# Editing a minibinder against 5-formyltetrahydrofolate cyclo-ligase

Our target is 5-formyltetrahydrofolate cyclo-ligase from Alphaproteobacteria.

Target sequence: MQCQDTSAGVELIRHFPAVQFRGASIGGYWPLSGEINICPLMQALQNGGHCIGLPRILGPELPLEFRLWTQGGELYPGPFKTLQPASTKPVIIPELVLVPLLAFTADGARLGYGGGYYDRTIECLRRNHNVFACGVAYAGQETANLPTEAHDVSLDAILTQDYFKAFS

Starting binder: MRRDFRKAEFFAEFIIENYAKPGSGREIAIQDAKAFGRFMLRNFAGDPELVEAYEELERLAEERVSPEEFRRAAERFLRLLRSRR

Predicted structure:
């Protein structure tokens, strides 16, 4: 399965704080229609020696499981039109999770795709690991306010085609 | 499912607002409309009439119909969404 190139996706590389995350295991995502295309970023990170995992949806109400992905590797249909790595690939425990989102605020709140998968995943990982949650989006997906829930996980940072911004 | 209605309503209104903006605002609304289709599939699969109404709205965004045509379709979607509460 091959990534699609876009200019916005290539610009993510320019703004990614490579020194901060040198050598980190990274949970990416396979961009779906409407998401900023992080494939150029994941390719650059993998070429730079990072282990990249992509999520598998294990069931409703369960955290995502990240499985090793290599560029050009086969992906399989999952729920909700997603594409996932094979269940036979090694599990990756990411130190950095790249989080897709529909909207975000200047304070690091995000509106996800529903179901709470990334919220549960980050909460679960943080019980035993230091995990940095970086939203990835077009800069124009910023909004002033969002409807939030008590269990929503805030982002540690946002990466767009225009900038990287850490939240506090 | 009830918190999903609030998020769906917010997001539909967010798309309508941005679709009416010229230039980059509309392009962001088109991308958000595509992504919101997955939200609908994940959270409202048990209501195929609502999902189908949303898919029509997504298609109109992708076709770049006029802001007035988009708004009317989005208002129809919102009325249907609200009726399911």
């Amino acid at each position: 399965m091959q990534c699609q190139d876009t200019s916005a996706g290539v610009e993510l590389i320019r703004h990614f704080p490579a020194v901060q995350f040198r050598g980190a295991s990274i949970g990416g995502y396979w961009p779906l229609s409407g998401e900023i295309n992080i494939c150029p970023l994941m390719q650059a990170l993998q070429n730079g020696g990072h282990c990249i995992g992509l999520p598998r949806i294990l069931g409703p109400e369960l955290p995502l499981e990240f499985r090793l992905w290599t560029q050009g590797g086969e992906l399989y249909p999952g729920p909700f039109k997603t594409l996932q790595p094979a269940s036979t690939k090694p599990v990756i425990i990411p130190e950095l999770v790249l989080v897709p989102l529909l909207a975000f605020t200047a304070d690091g709140a995000r509106l996800g795709y529903g179901g709470g998968y990334y919220d549960r995943t980050i909460e679960c990982l943080r019980r035993n690991h230091n995990v940095f949650a970086c939203g990835v989006a077009y800069a124009g997906q910023e909004t002033a306010n969002l409807p939030t829930e008590a269990h929503d996980v805030s982002l540690d940072a946002i990466l767009t085609q225009d900038y990287f911004k850490a939240f506090s | 499912m009830r918190r999903d209605f609030r998020k769906a309503e917010f997001f539909a209104e967010f798309i309508i607002e941005n679709y009416a903006k010229p230039g980059s605002g509309r392009e962001i609304a088109i991308q958000d409309a595509k992504a919101f289709g997955r939200f609908m599939l994940r959270n409202f699969a048990g209501d195929p009439e609502l999902v189908e109404a949303y898919e029509e709205l997504e298609r109109l965004a992708e076709e770049r119909v006029s802001p007035e045509e988009f708004r009317r379709a989005a208002e129809r979607f919102l009325r249907l969404l609200r009726s399911r509460r």

Every structure and binding change we discuss comes from a computational model judging predicted interfaces; nothing is measured.

## R3F

With R3F introduced, the binder's predicted affinity holds steady. R3, in a binder loop, rests against target E149, and phenylalanine extends that contact to P147 and T148. The extra reach brings no clear benefit, so we keep the starting design.

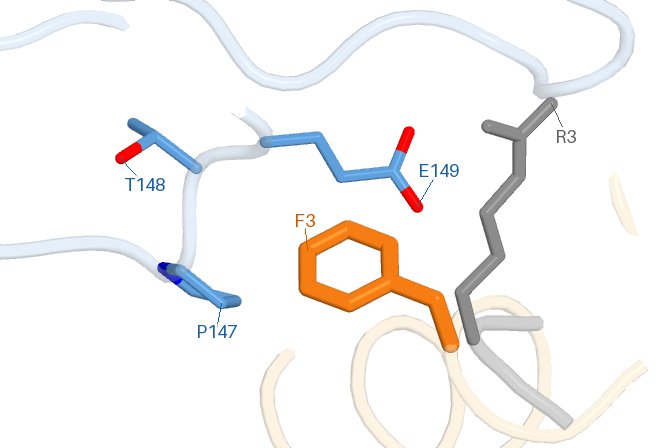
R3F beside target P147, T148 and E149, with the old side chain gray, the new one orange and target residues blue. These views use one predicted model apiece and draw its polar contacts as dashes; a bond that most other predictions lack is treated as absent in the text.

## F39W

Our F39W mutant likely binds more loosely than the starting design. F39, on the binder's second helix, lies against target Y113 and G114. With tryptophan, the model cannot place the binder reliably, perhaps because the larger ring does not fit.

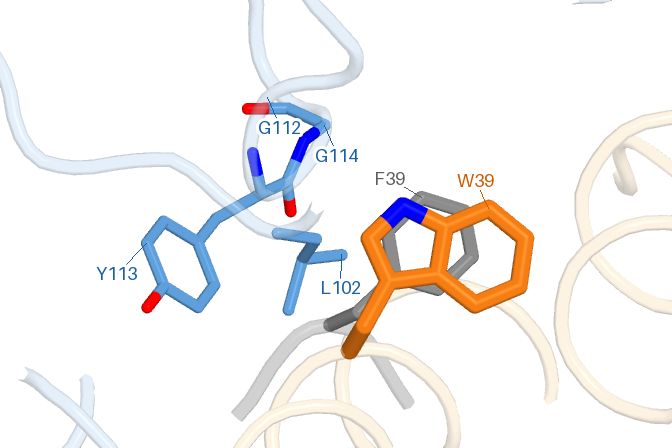
F39W with target L102, G112, Y113 and G114.

## K34V and N43T

Together, K34V and N43T reduce predicted engagement with the target. Both sit on the second helix, where K34 meets target S33 and G34, and N43 grazes target Y113 through G115. The mutant has no dependable docked structure. Both new side chains branch near the backbone, which helices tend to dislike, but we cannot separate their effects.

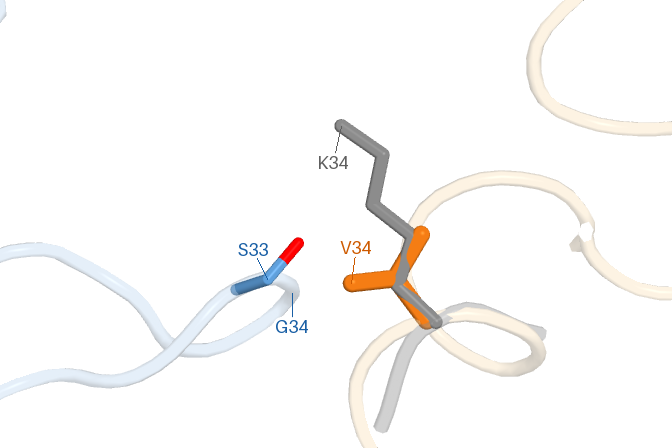
K34V near target S33 and G34, laid onto the earlier design's pose.

## R6Y and F11D

With R6Y and F11D in the first helix, predicted affinity falls sharply. R6 has no lasting target contact, whereas F11 nestles against target L102 and L111. The mutant's placement is uncertain. Putting a charge against those leucines is the likelier culprit, though the paired edits leave that unproven.

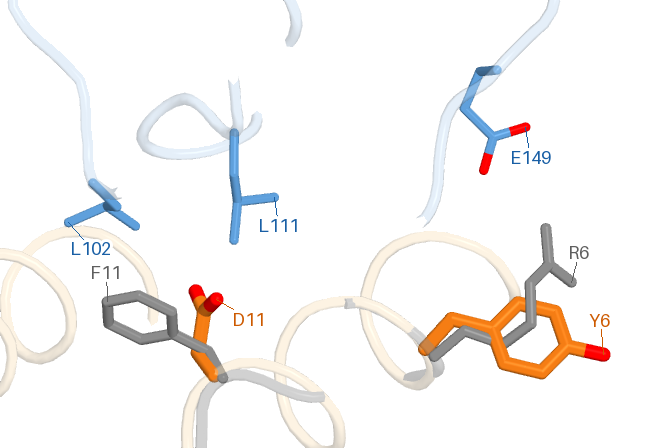
F11D and R6Y with target L102, L111 and E149, laid onto the earlier design's pose.

## A35E

The A35E mutant is expected to bind far more loosely. The binder's small A35, on the second helix, sits against target Y113, and glutamate leaves the model without a convincing complex. This spot probably lacks room for a long, charged side chain.

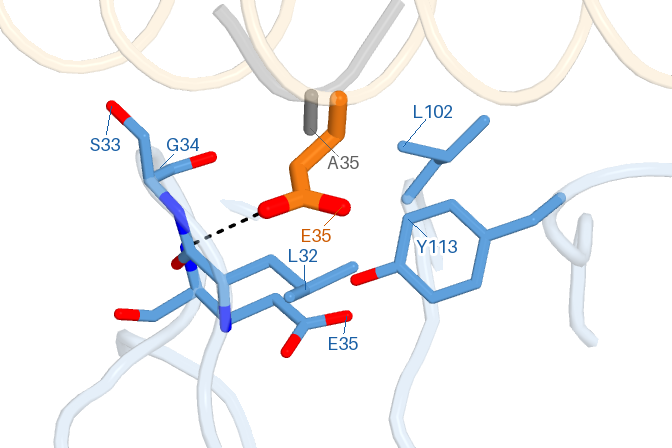
A35E among target L32, S33, G34, E35, L102 and Y113.

## R3P and D4N

The loop edits R3P and D4N improve predicted engagement. Proline keeps arginine's contact with target E149. D4 had no stable partner, while N4 just brushes target G114, and binder N43 now settles against G114 too. Proline may stiffen the loop, or losing aspartate's charge may help near an acidic target residue. Neither edit is isolated, and we carry both forward as the best design so far.

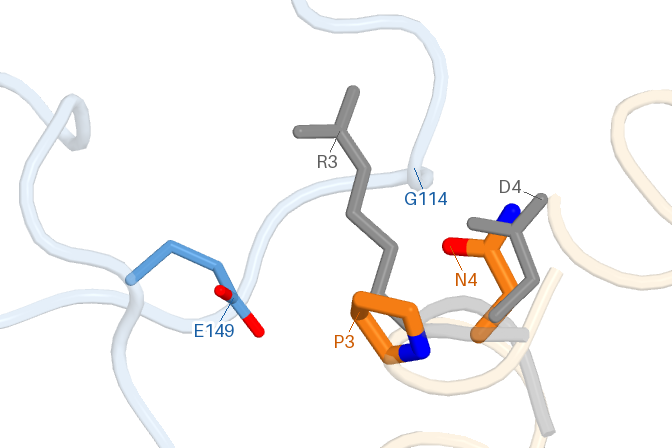
R3P and D4N with target G114 and E149.

## F39D and R42A

With F39D and R42A on the second helix, predicted affinity drops. Position 39 trades its packing on target L102, Y113 and G114 for a hydrogen bond to G114's backbone. Alanine at 42 still reaches target F80 but loses Y117. Binder K7 gains a hydrogen bond to target G112's backbone, while binder P3 and F10 lose contacts. The new polar bonds apparently cannot replace the lost packing.

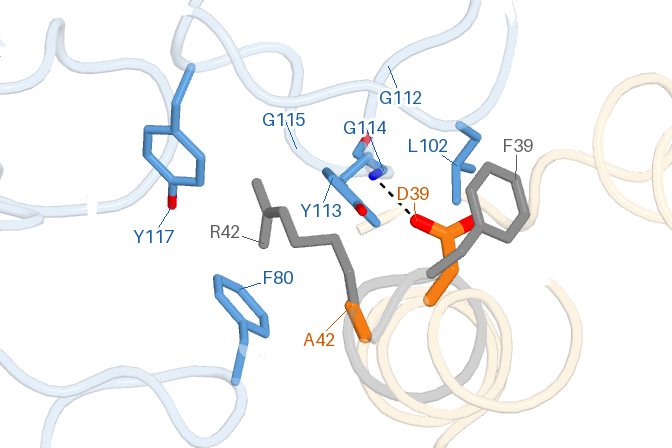
R42A and F39D with target F80, L102, Y113, G114 and Y117.

## K34R

K34R likely loosens binding relative to the best design so far. The binder's lysine touches target G34, whereas arginine touches S33 instead. Keeping the positive charge seems insufficient, although this small shift hardly explains the loss.

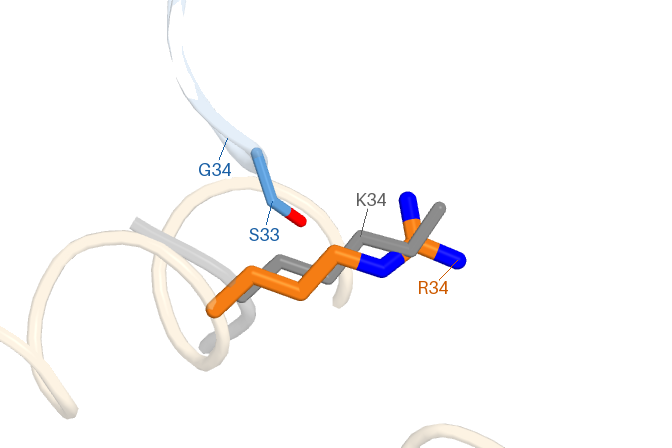
K34R beside target S33 and G34.

## R38E

The modelled effect of R38E is weaker engagement. R38, on the binder's second helix, lies along target L32 and Y113 and forms a salt bridge with target E35. The mutant cannot be docked with confidence, plausibly because reversing the charge turns attraction into repulsion.

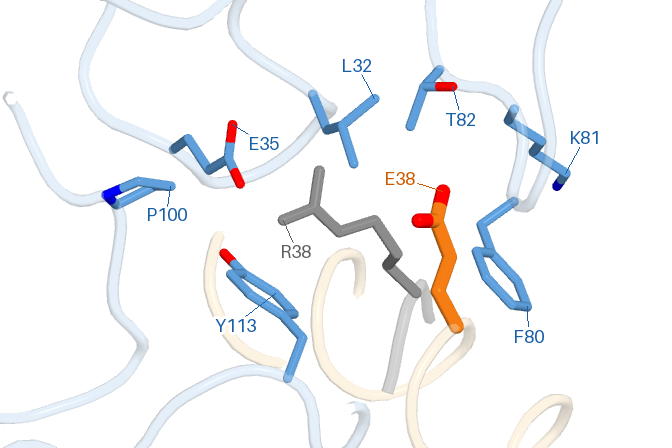
R38E with target L32, E35 and Y113.

## K34A

With K34A introduced, predicted affinity falls. Alanine touches target S33 rather than G34, and the changes spread: binder I28 leaves target Y138, binder Q31 leaves target G34, and binder D32 loses its hydrogen bond to target Q141. Lysine may help seat this stretch of helix.

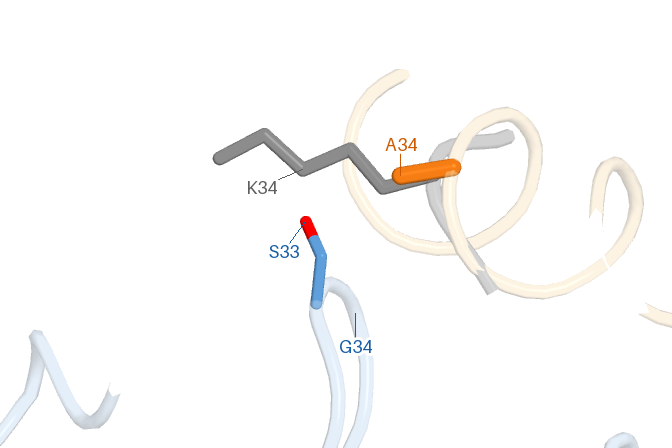
K34A beside target S33 and G34.

## R42P

Our R42P mutant likely binds far more loosely. The binder's arginine had rested on target F80 and Y117, and now no reliable complex emerges. Proline lacks that reach and cannot donate a backbone hydrogen bond, so it probably distorts the helix as well.

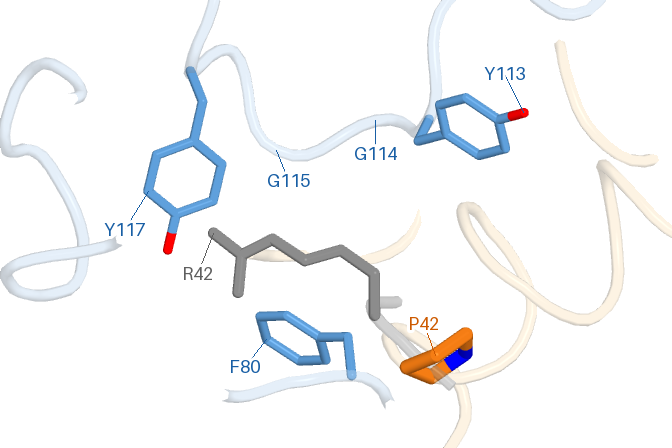
R42P near target F80 and Y117, laid onto the earlier design's pose.

## K34Q

K34Q reduces predicted engagement. Glutamine also shifts from target G34 to S33. Binder I28 and D32 again lose their partners, target Y138 and Q141, and binder A35 slips off target G34. With arginine, alanine and glutamine all falling short, lysine's particular shape and charge seem to suit this spot.

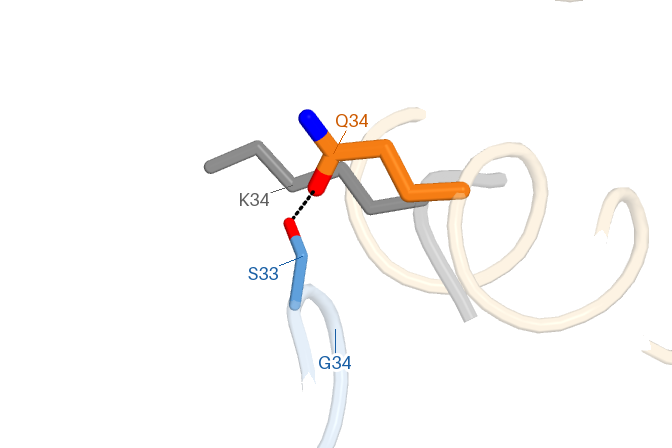
K34Q beside target S33 and G34.

## F39H

With F39H, computed affinity declines. Histidine hydrogen-bonds to target Y113's backbone but gives up phenylalanine's packing on L102, Y113 and G114. Binder N4 and K7 pick up target E149, while binder P3 loses it and binder N43 loses target Y113 and G114. This site appears to prefer a nonpolar ring to a polar one.

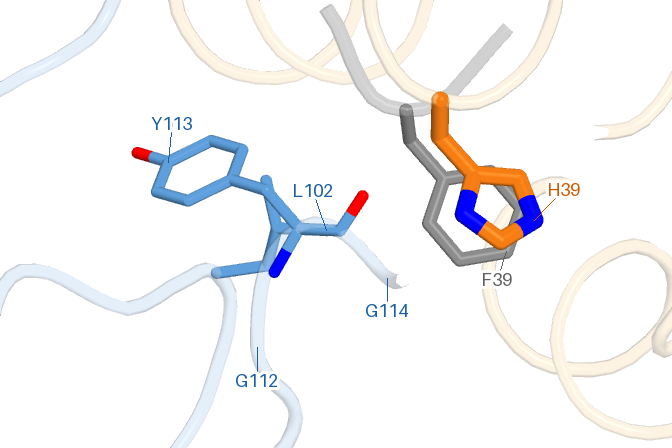
F39H with target L102, G112, Y113 and G114.

## D32S

The D32S mutant is predicted to bind far more tightly, and it becomes the best design so far. Notice that D32, on the binder's second helix, hydrogen-bonds to target Q141, while serine makes no persistent target contact. The contacts do not explain the gain. Perhaps shielding aspartate's charge from water costs more than its hydrogen bond returns.

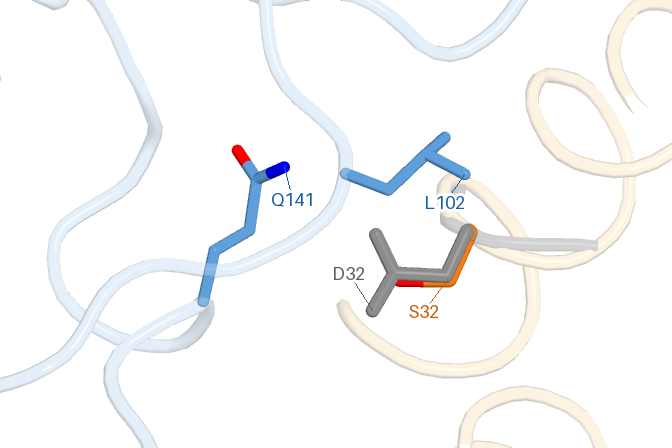
D32S with target L102 and Q141.

## R42F

R42F improves predicted engagement, and we carry it forward. In the current binder, arginine touches target F80 and Y113; phenylalanine keeps both and adds G115 and Y117. A flat, nonpolar ring plausibly suits this aromatic patch. Elsewhere, binder N4 gains a hydrogen bond to target E149, binder P3 leaves E149, and binder R6 exchanges its E149 salt bridge for contact with target P147.

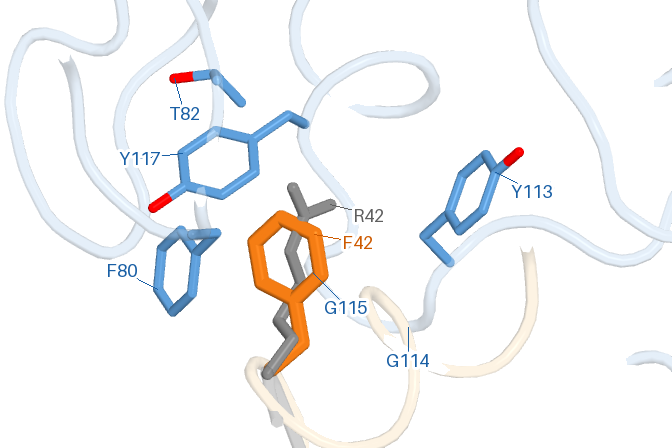
R42F with target F80, Y113, G115 and Y117.

## F39W alongside F42

With F39W introduced into this newer design, predicted affinity falls steeply. Tryptophan keeps target L102 and Y113 but loses G114. Binder F10 leaves target L111, and binder R38 trades packing on target Y113 for hydrogen bonds to it and to S33's backbone. As before, the larger ring may simply fit badly.

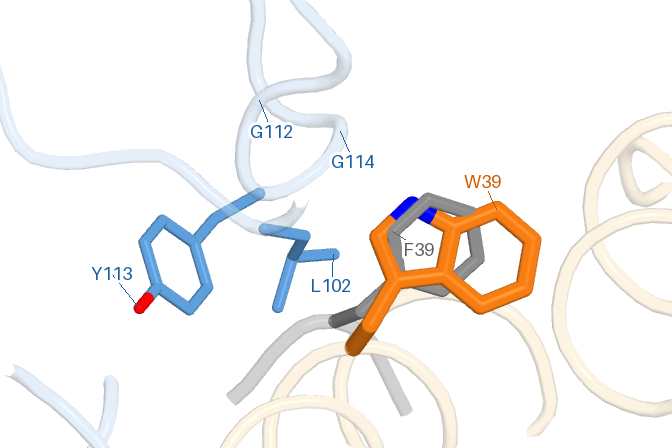
F39W in the newer design, with target L102, G112, Y113 and G114.

## R6T

The R6T mutant likely binds on a par with the best design so far. Threonine preserves arginine's contact with target P147, though binder N4 loses its hydrogen bond to target E149. Neither that bond nor arginine's charge looks essential. We keep R6.

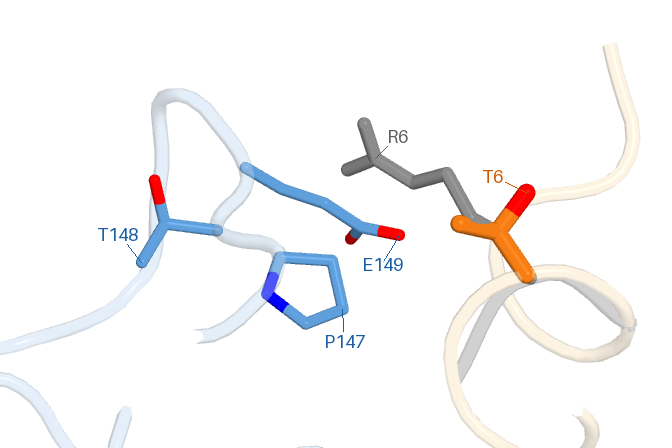
R6T near target P147, T148 and E149.

## What this target wants

The overall best design carries R3P, D4N, D32S and R42F. Its modelled interface is confident, and it is predicted to bind far better than the start.

Final binder: MRPNFRKAEFFAEFIIENYAKPGSGREIAIQSAKAFGRFMLFNFAGDPELVEAYEELERLAEERVSPEEFRRAAERFLRLLRSRR

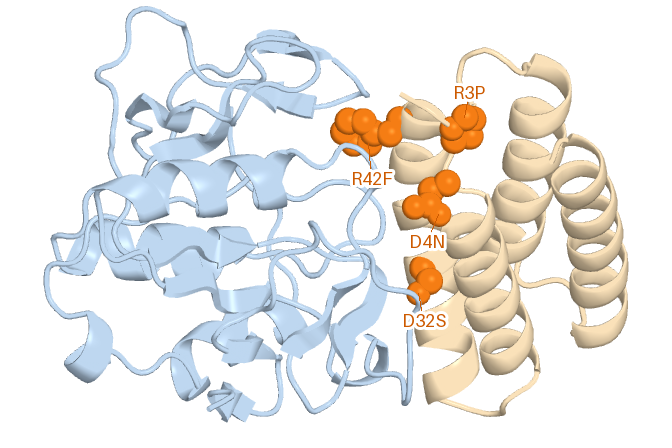
The final complex, with the target pale blue, the binder pale orange and side chains that differ from the start as orange spheres.

The predictions favor nonpolar packing from both helices. On the first, binder F10, F11 and F14 cover a surface that includes target L102, L111, T143 and P147, though none was edited alone. On the second, binder position 39 favors phenylalanine against target L102, Y113 and G114, and position 42 favors it among target F80, Y113 and Y117.

Around that core, the model prefers a small alanine at binder position 35, lysine at 34, arginine at 38 to pair with target E35, and serine over aspartate at 32. Binder positions 3 and 6 are more forgiving, and P3 with N4 helps as a pair.

The predictions argue against acidic side chains at binder positions 35 and 38, bulkier or polar replacements for F39, and proline at 42. They also caution against chasing hydrogen bonds: several losing mutants gain them, while the edit with the largest predicted benefit gives one up.